Nanobody mutations against a bacterial SDR family oxidoreductase

The target is a bacterial SDR family NAD(P)-dependent oxidoreductase, possibly just one domain of it: MNAPSRTAIITGAGSGVGRAAALALHSEGYAVTLAGRREKTLEETATLASSSGERTLVIPTDVTDAGSVRKPV

Starting nanobody, numbered sequentially along the chain: QVQLVESGGALVQPGGSLRLSCAASGFTLRNLQVRWYRQAPGKEREWVAGMNEKYGLISYEDSVKGRFTISRDDARNTVYLQMNSLKPEDTAVYYCNVRDGRHYWGQGTQVTVSS

Structure prediction before any mutation:
């Protein structure tokens, strides 16, 4: 019931190294923001971390896209 | 029966402000991530803001940072989106989304920013 725990934002969190990093940090007690292009794969990572969504936030932003930092506004 | 009802959408001039509400019934928003999306005519729905506030997670899409604020009132089981410095490109139907085992969506509220 404490205030916000350690937090991290993981890009590319929907698969691969990003997913693995997100799950590892979550298992260590971090609250994790899961960023990536494909919402469905991010939701899969969130479910693998916790079925209830504990300590996760899914943001389907294109930050994992090759052009995400140059993405048109 | 689970419901999300957005409200607060209106016609407003550029530079104006609105506060949208997303009232939930049939479940409790505490400990759930809540997100706002928007969809302009002819465009794909885009994520705008999200929170899982119990855990200190709050994020905004780049184009709305500094202008929009997401917040929650647990006593009213309601999430808000305060929108300041509105621009014509903010014109869209705004939807709230709650993840609780699956995704739940409201029916949306229309925001129009026009001179």
């Amino acid at each position: 019931m404490n205030a916000p725990s350690r937090t991290a934002i993981i890009t590319g969190a929907g698969s691969g190294v990003g997913r693995a990093a997100a799950l590892a940090l979550h298992s260590e007690g971090y609250a994790v923001t899961l960023a990536g292009r494909r919402e469905k794969t991010l939701e899969e990572t969130a479910t693998l971390a916790s079925s209830s969504g504990e300590r996760t936030l899914v943001i389907p932003t294109d930050v994992t896209d090759a052009g995400s930092v140059r993405k048109p506004v | 029966q689970v419901q999300l009802v957005e409200s607060g959408g209106a016609l407003v001039q550029p530079g104006g402000s609105l506060r949208l509400s997303c009232a939930a019934s049939g479940f409790t928003l505490r400990n759930l991530q809540v997100r706002w999306y928007r969809q302009a005519p002819g465009k794909e729905r885009e994520w705008v803001a999200g929170m899982n506030e119990k855990y200190g997670l709050i994020s905004y899409e780049d184009s709305v940072k500094g202008r929009f604020t997401i917040s929650r009132d647990d006593a009213r089981n309601t999430v808000y989106l305060q929108m300041n410095s509105l621009k014509p490109e903010d014109t869209a139907v705004y939807y709230c989304n709650v993840r609780d085992g699956r995704h739940y969506w409201g029916q949306g509220t229309q925001v129009t920013v026009s001179s």

All structures and binding effects here are predictions, not measurements, and they may be mistaken.

1. L57H ranks far worse than the starting design. The binder's L57, in CDR2, lies against target T7, A31, T56 and L57, a patch of strand residues with plenty of nonpolar surface. The histidine variant has no reliable predicted pose, so its contacts are unknown, but a flat, polar ring is plausibly a poor substitute for leucine here.

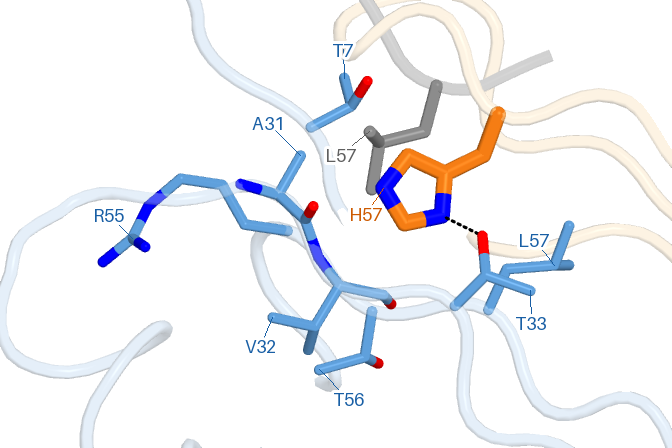
Binder L57H near target T7, A31, T56 and L57, with the old side chain in gray, the new one in orange and target residues in blue. Here and below, any dashes link polar atoms that lie close in one sampled model; some don't hold up in repeat predictions, and the text doesn't count them.

2. With Q33A+L57E, computed binding goes down sharply, and the complex cannot be placed with confidence. The binder's Q33, in CDR1, normally hydrogen-bonds to the backbone of target V58 and touches target L57. Alanine cannot make that bond, while glutamate brings a charge to the leucine's greasy patch. Either mutation could be responsible.

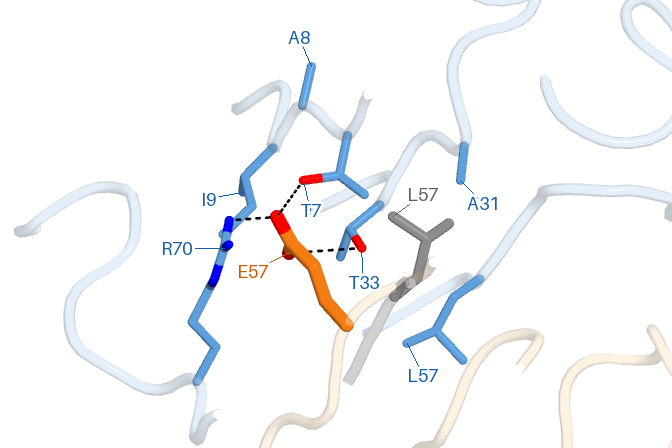
Binder L57E beside target T7, I9, A31, T33 and L57.

3. N52W is computed to be strongly unfavorable. In CDR2, the binder's N52 hydrogen-bonds to the backbone of target G53 and T56, where a loop runs into a strand. No dependable pose emerges with tryptophan, which is probably too bulky to stand in for a small amide so close to the main chain.

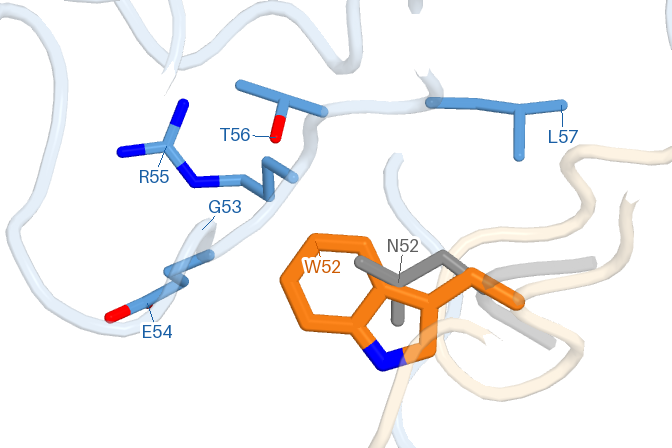
Binder N52W next to the target segment from G53 to L57.

4. R99Y ranks worse. The binder's R99, in CDR3, forms a salt bridge with target E43, on a helix, and a hydrogen bond with target T47. Where the tyrosine would sit is uncertain, but it cannot supply a positive charge, which likely matters beside this glutamate.

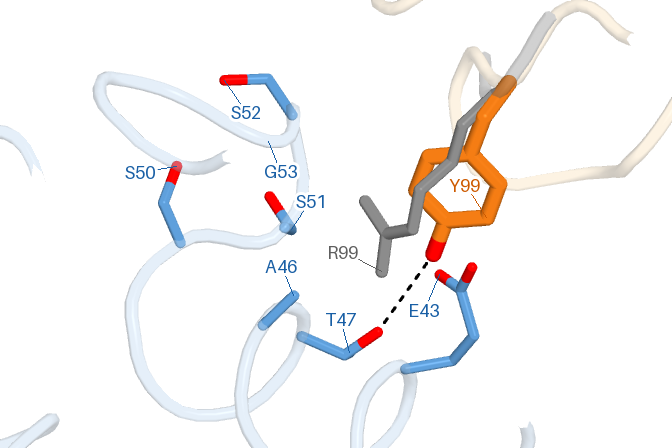
Binder R99Y with target E43, A46 and T47.

5. Computed binding goes down a long way with L57Y, which yields no trustworthy pose. Tyrosine offers ample nonpolar surface to replace the leucine's contacts with target A31 and L57, but it is longer, flatter and tipped with a hydroxyl. Taken with histidine, this suggests that the patch prefers a compact aliphatic shape.

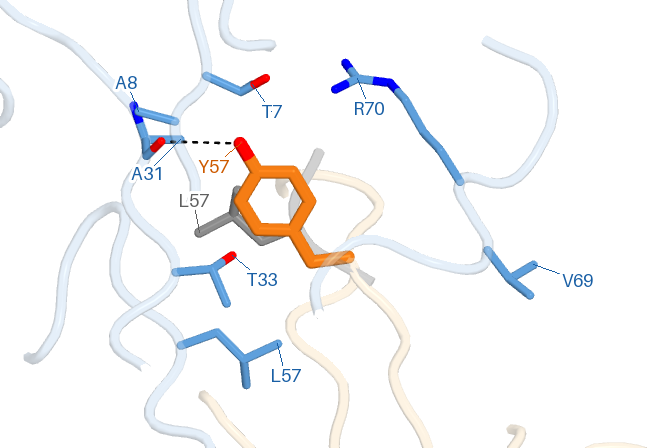
Binder L57Y among target T7, A31, T33 and L57.

6. Y55I ranks much worse. The binder's Y55, in CDR2, rests against target loop residues E54 and R55. An aromatic face can lie along such long, charged side chains in a way that a short, branched isoleucine may not. That remains a guess, because the variant's pose is unreliable.

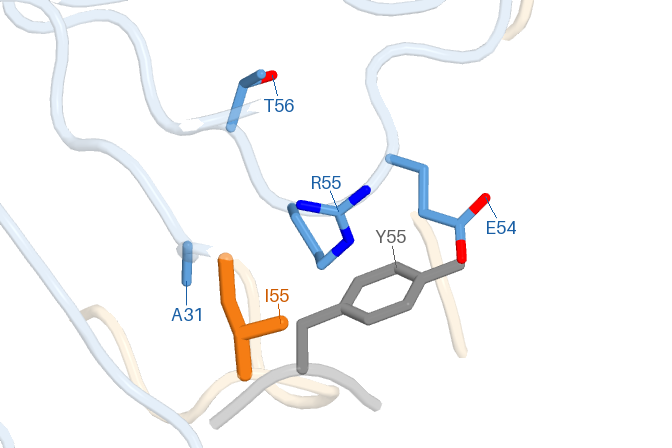
Binder Y55I alongside target E54, R55 and T56.

7. Q33L is computed to be highly unfavorable, and its binding geometry is unresolved. Leucine might still touch target L57, but it cannot reproduce the glutamine's hydrogen bond to the V58 backbone. The binder's position 33 therefore seems to need a polar tip. The starting design is still the current lead.

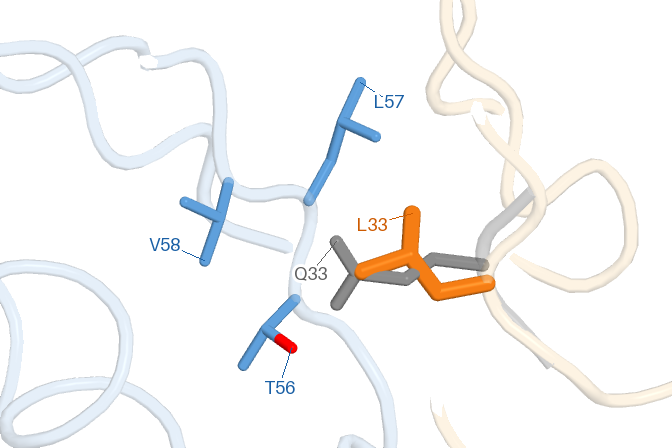
Binder Q33L facing target T56, L57 and V58.

8. With G56D, computed binding goes up. The binder's G56, in CDR2, only grazes target P4, whereas aspartate leans against target R55 and hydrogen-bonds to its backbone. The pose also moves. Binder R35 gains contact with target I59 and loses its salt bridge to E43. In the framework, binder Y37 trades its hydrogen bond with target E39 for one to the P60 backbone, and binder W47 leaves target P60 and picks up I9. The benefit could come from the new backbone bond, the repositioning or both. This variant becomes the current lead.

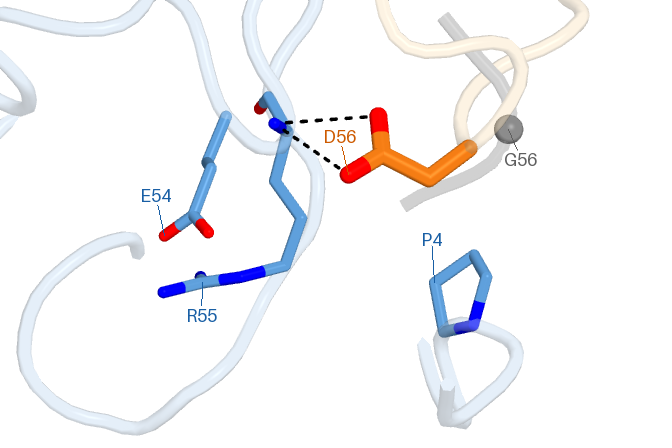
Binder G56D with target P4, E54 and R55.

9. E53K ranks far worse than the current lead and has no convincing pose. The binder's E53, in CDR2, makes only glancing contact with target G53 and T56, so the contacts do not explain the drop. Reversing the charge might disturb the binder's own loop.

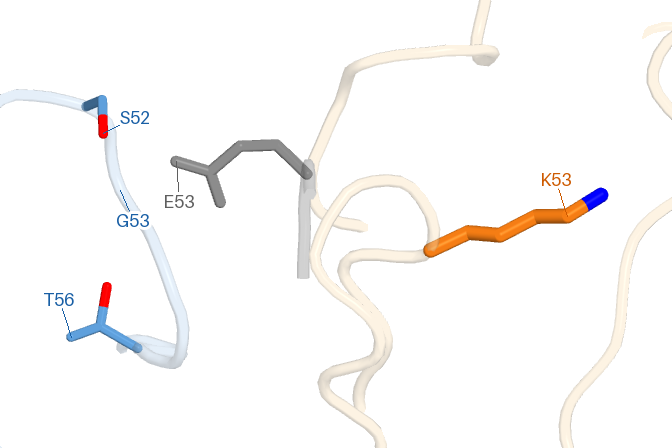
Binder E53K, overlaid on the earlier design's pose, near target S52, G53 and T56.

10. R35K is computed to be favorable and is carried forward. In the current lead, the binder's R35, in CDR1, hydrogen-bonds to the backbone of target V58 and lies against I59. Lysine does exactly the same, so the contacts give no clear reason for the gain. Its slimmer tip may simply fit better along the strand.

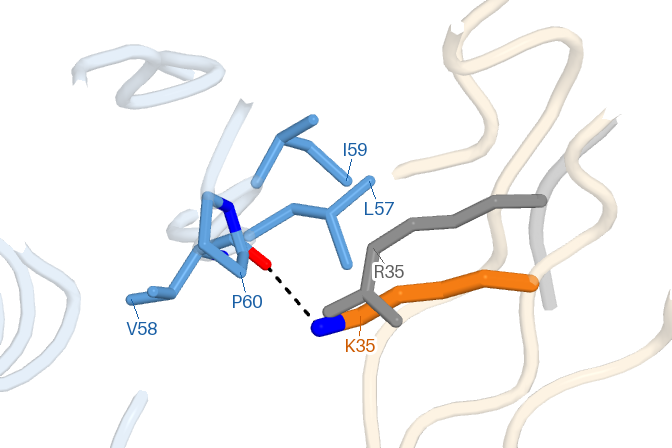
Binder R35K beside the target strand from L57 to P60.

11. Computed binding goes down with S59V. The binder's S59, in CDR2, touches target T33 and hydrogen-bonds to it. Valine loses the bond, although it keeps the contact and adds target I9 and I59. The pose shifts as well: binder W47 reaches target T61 and binder Y55 returns to E54 and R55, but binder Y37 loses its bond to the P60 backbone, and both it and binder R45 leave target V63. The added packing apparently does not make up for these losses.

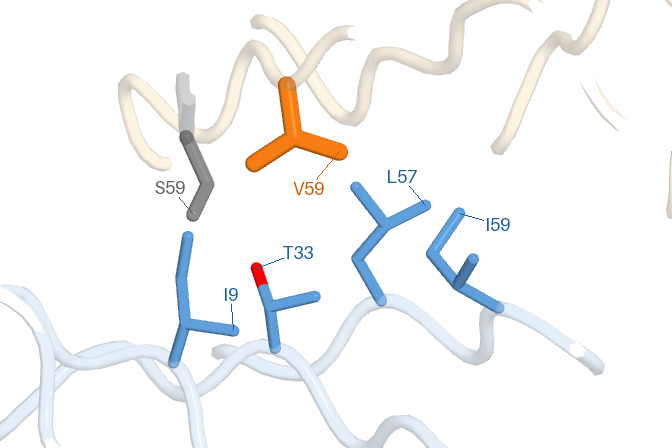
Binder S59V among target I9, T33, L57 and I59.

12. N52M ranks much worse, with no well-defined complex. In the current lead, the binder's N52 hydrogen-bonds to the backbone of target T56 and touches L57. Methionine is flexible and far smaller than tryptophan, yet it also fares badly, which points to the lost amide as a likely problem beyond bulk.

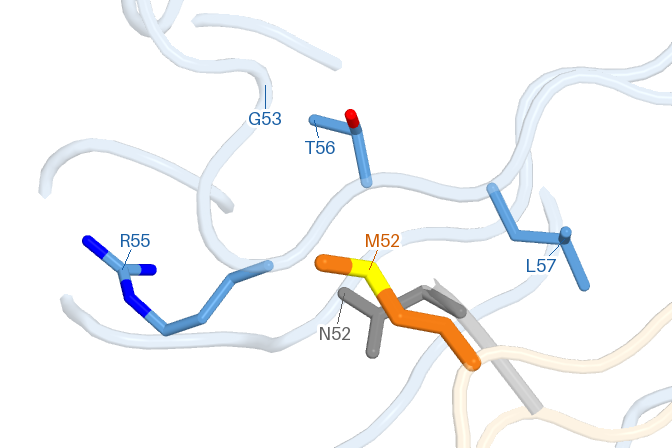
Binder N52M close to target G53, R55, T56 and L57.

13. S59N is computed to be unfavorable. Asparagine keeps a hydrogen bond to target T33, but its packing moves from T33 to I9. A hydrogen bond alone is evidently not enough. Since valine and asparagine are both larger than serine, the simplest reading is that the binder has little spare room at position 59.

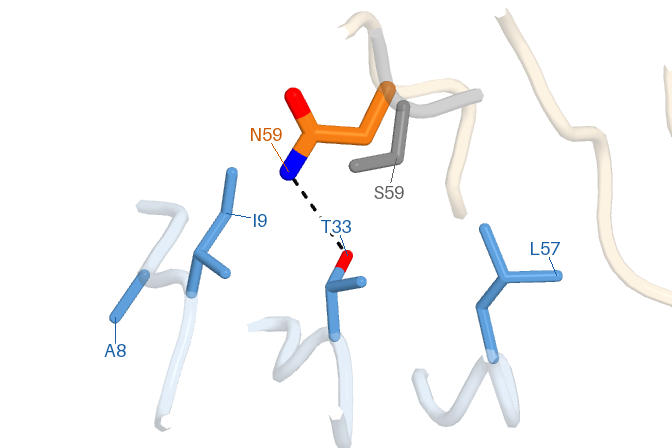
Binder S59N with target I9, T33 and L57.

14. K54R+R99K ranks better and becomes the current lead. In CDR2, the binder's K54 touches only target S52, while arginine lies along target G53 and E54 and forms a salt bridge with E54. In CDR3, lysine retains R99's salt bridges to target E39 and E43, with its packing moving from E43 to E39. The new salt bridge is an appealing explanation, but neither mutation is tested alone, so the credit cannot be assigned.

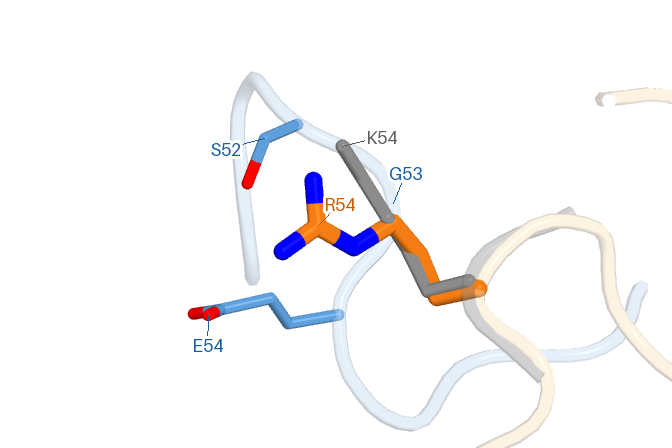
Binder K54R next to target S52, G53 and E54.

15. For K35M+N52Y, computed binding goes down steeply and the pose is uncertain. Methionine cannot replace the hydrogen bond from binder K35 to the target V58 backbone. Tyrosine removes the amide that binder N52 offers to the backbone of target G53 and T56. Given the earlier results at position 52, N52Y could be enough by itself, so this says little about K35M.

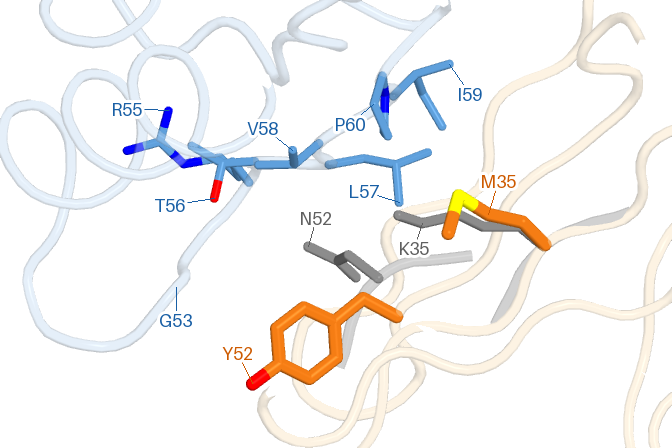
Binder K35M+N52Y, overlaid on the earlier design's pose, with target G53, T56, V58 and I59.

16. G50L is computed to be very unfavorable. The binder's G50, in CDR2, just brushes target L57. The leucine variant cannot be positioned reliably, but one plausible reason is that glycine leaves space for the two surfaces to approach, and a large side chain obstructs them.

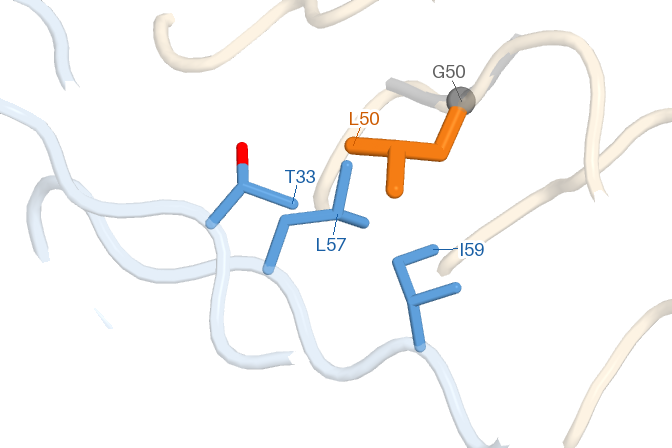
Binder G50L, overlaid on the earlier design's pose, near target T33, L57 and I59.

17. N52L+L57F ranks far worse and gives no credible pose. Leucine is close to asparagine in size but cannot make binder N52's bonds to the backbone of target G53 and T56. Phenylalanine puts a ring where binder L57 fits against target A31, V32, T56 and L57. Both ideas agree with earlier results, though the two effects cannot be separated.

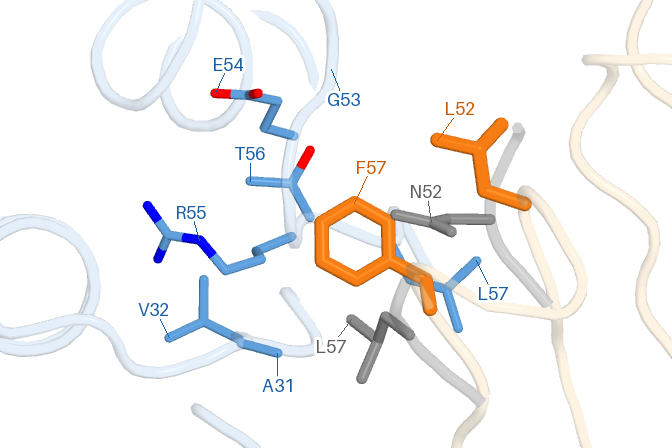
Binder N52L+L57F, overlaid on the earlier design's pose, with target A31, V32, G53, T56 and L57.

The best design overall is variant 14, which carries R35K+K54R+G56D+R99K. It ranks far better than the starting design in predicted binding, and its modelled interface is moderately confident.

Final sequence: QVQLVESGGALVQPGGSLRLSCAASGFTLRNLQVKWYRQAPGKEREWVAGMNERYDLISYEDSVKGRFTISRDDARNTVYLQMNSLKPEDTAVYYCNVKDGRHYWGQGTQVTVSS

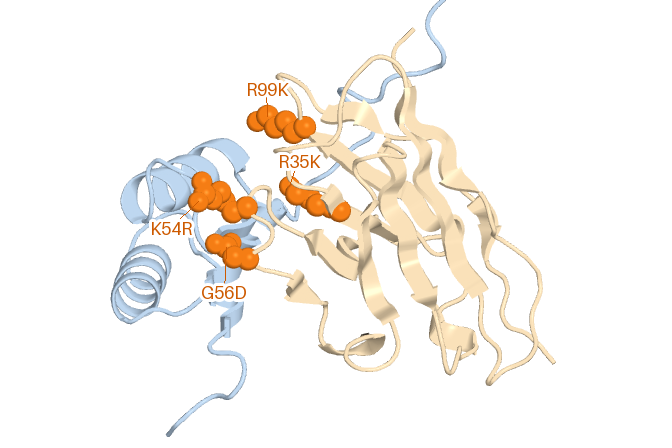
The final complex, with the target in pale blue, the binder in pale orange and side chains that differ from the start as orange spheres.

What the predictions favor against this target is, first, a row of polar side chains that hydrogen-bond to its backbone from G53 to P60. Binder N52 addresses target G53 and T56, D56 addresses R55, Q33 addresses T56 and V58, K35 addresses V58, and Y37 addresses P60. The amides at binder positions 33 and 52 look especially worth keeping, and lysine is preferred to arginine at 35.

Next to these bonds, the predictions favor a close fit over added bulk. That means leucine at binder position 57 against target A31, V32, T56 and L57, glycine at 50, and a small serine at 59 bonded to target T33. The framework contributes too, with binder W47 against target I9 and I59, and binder Y37, R45 and W105 around target V63.

The target's acidic residues are matched by positive side chains. Binder K99 pairs with target E39 and E43, supported by a hydrogen bond from binder H103 to E39, and binder R54 pairs with target E54.

On the binder, the predictions argue against hydrophobic replacements at 33 and 52, rings at 57, larger residues at 50 and 59, and loss of the charge at 99. E53K and Y55I are also best avoided, even though neither position is a notable contact in the final model.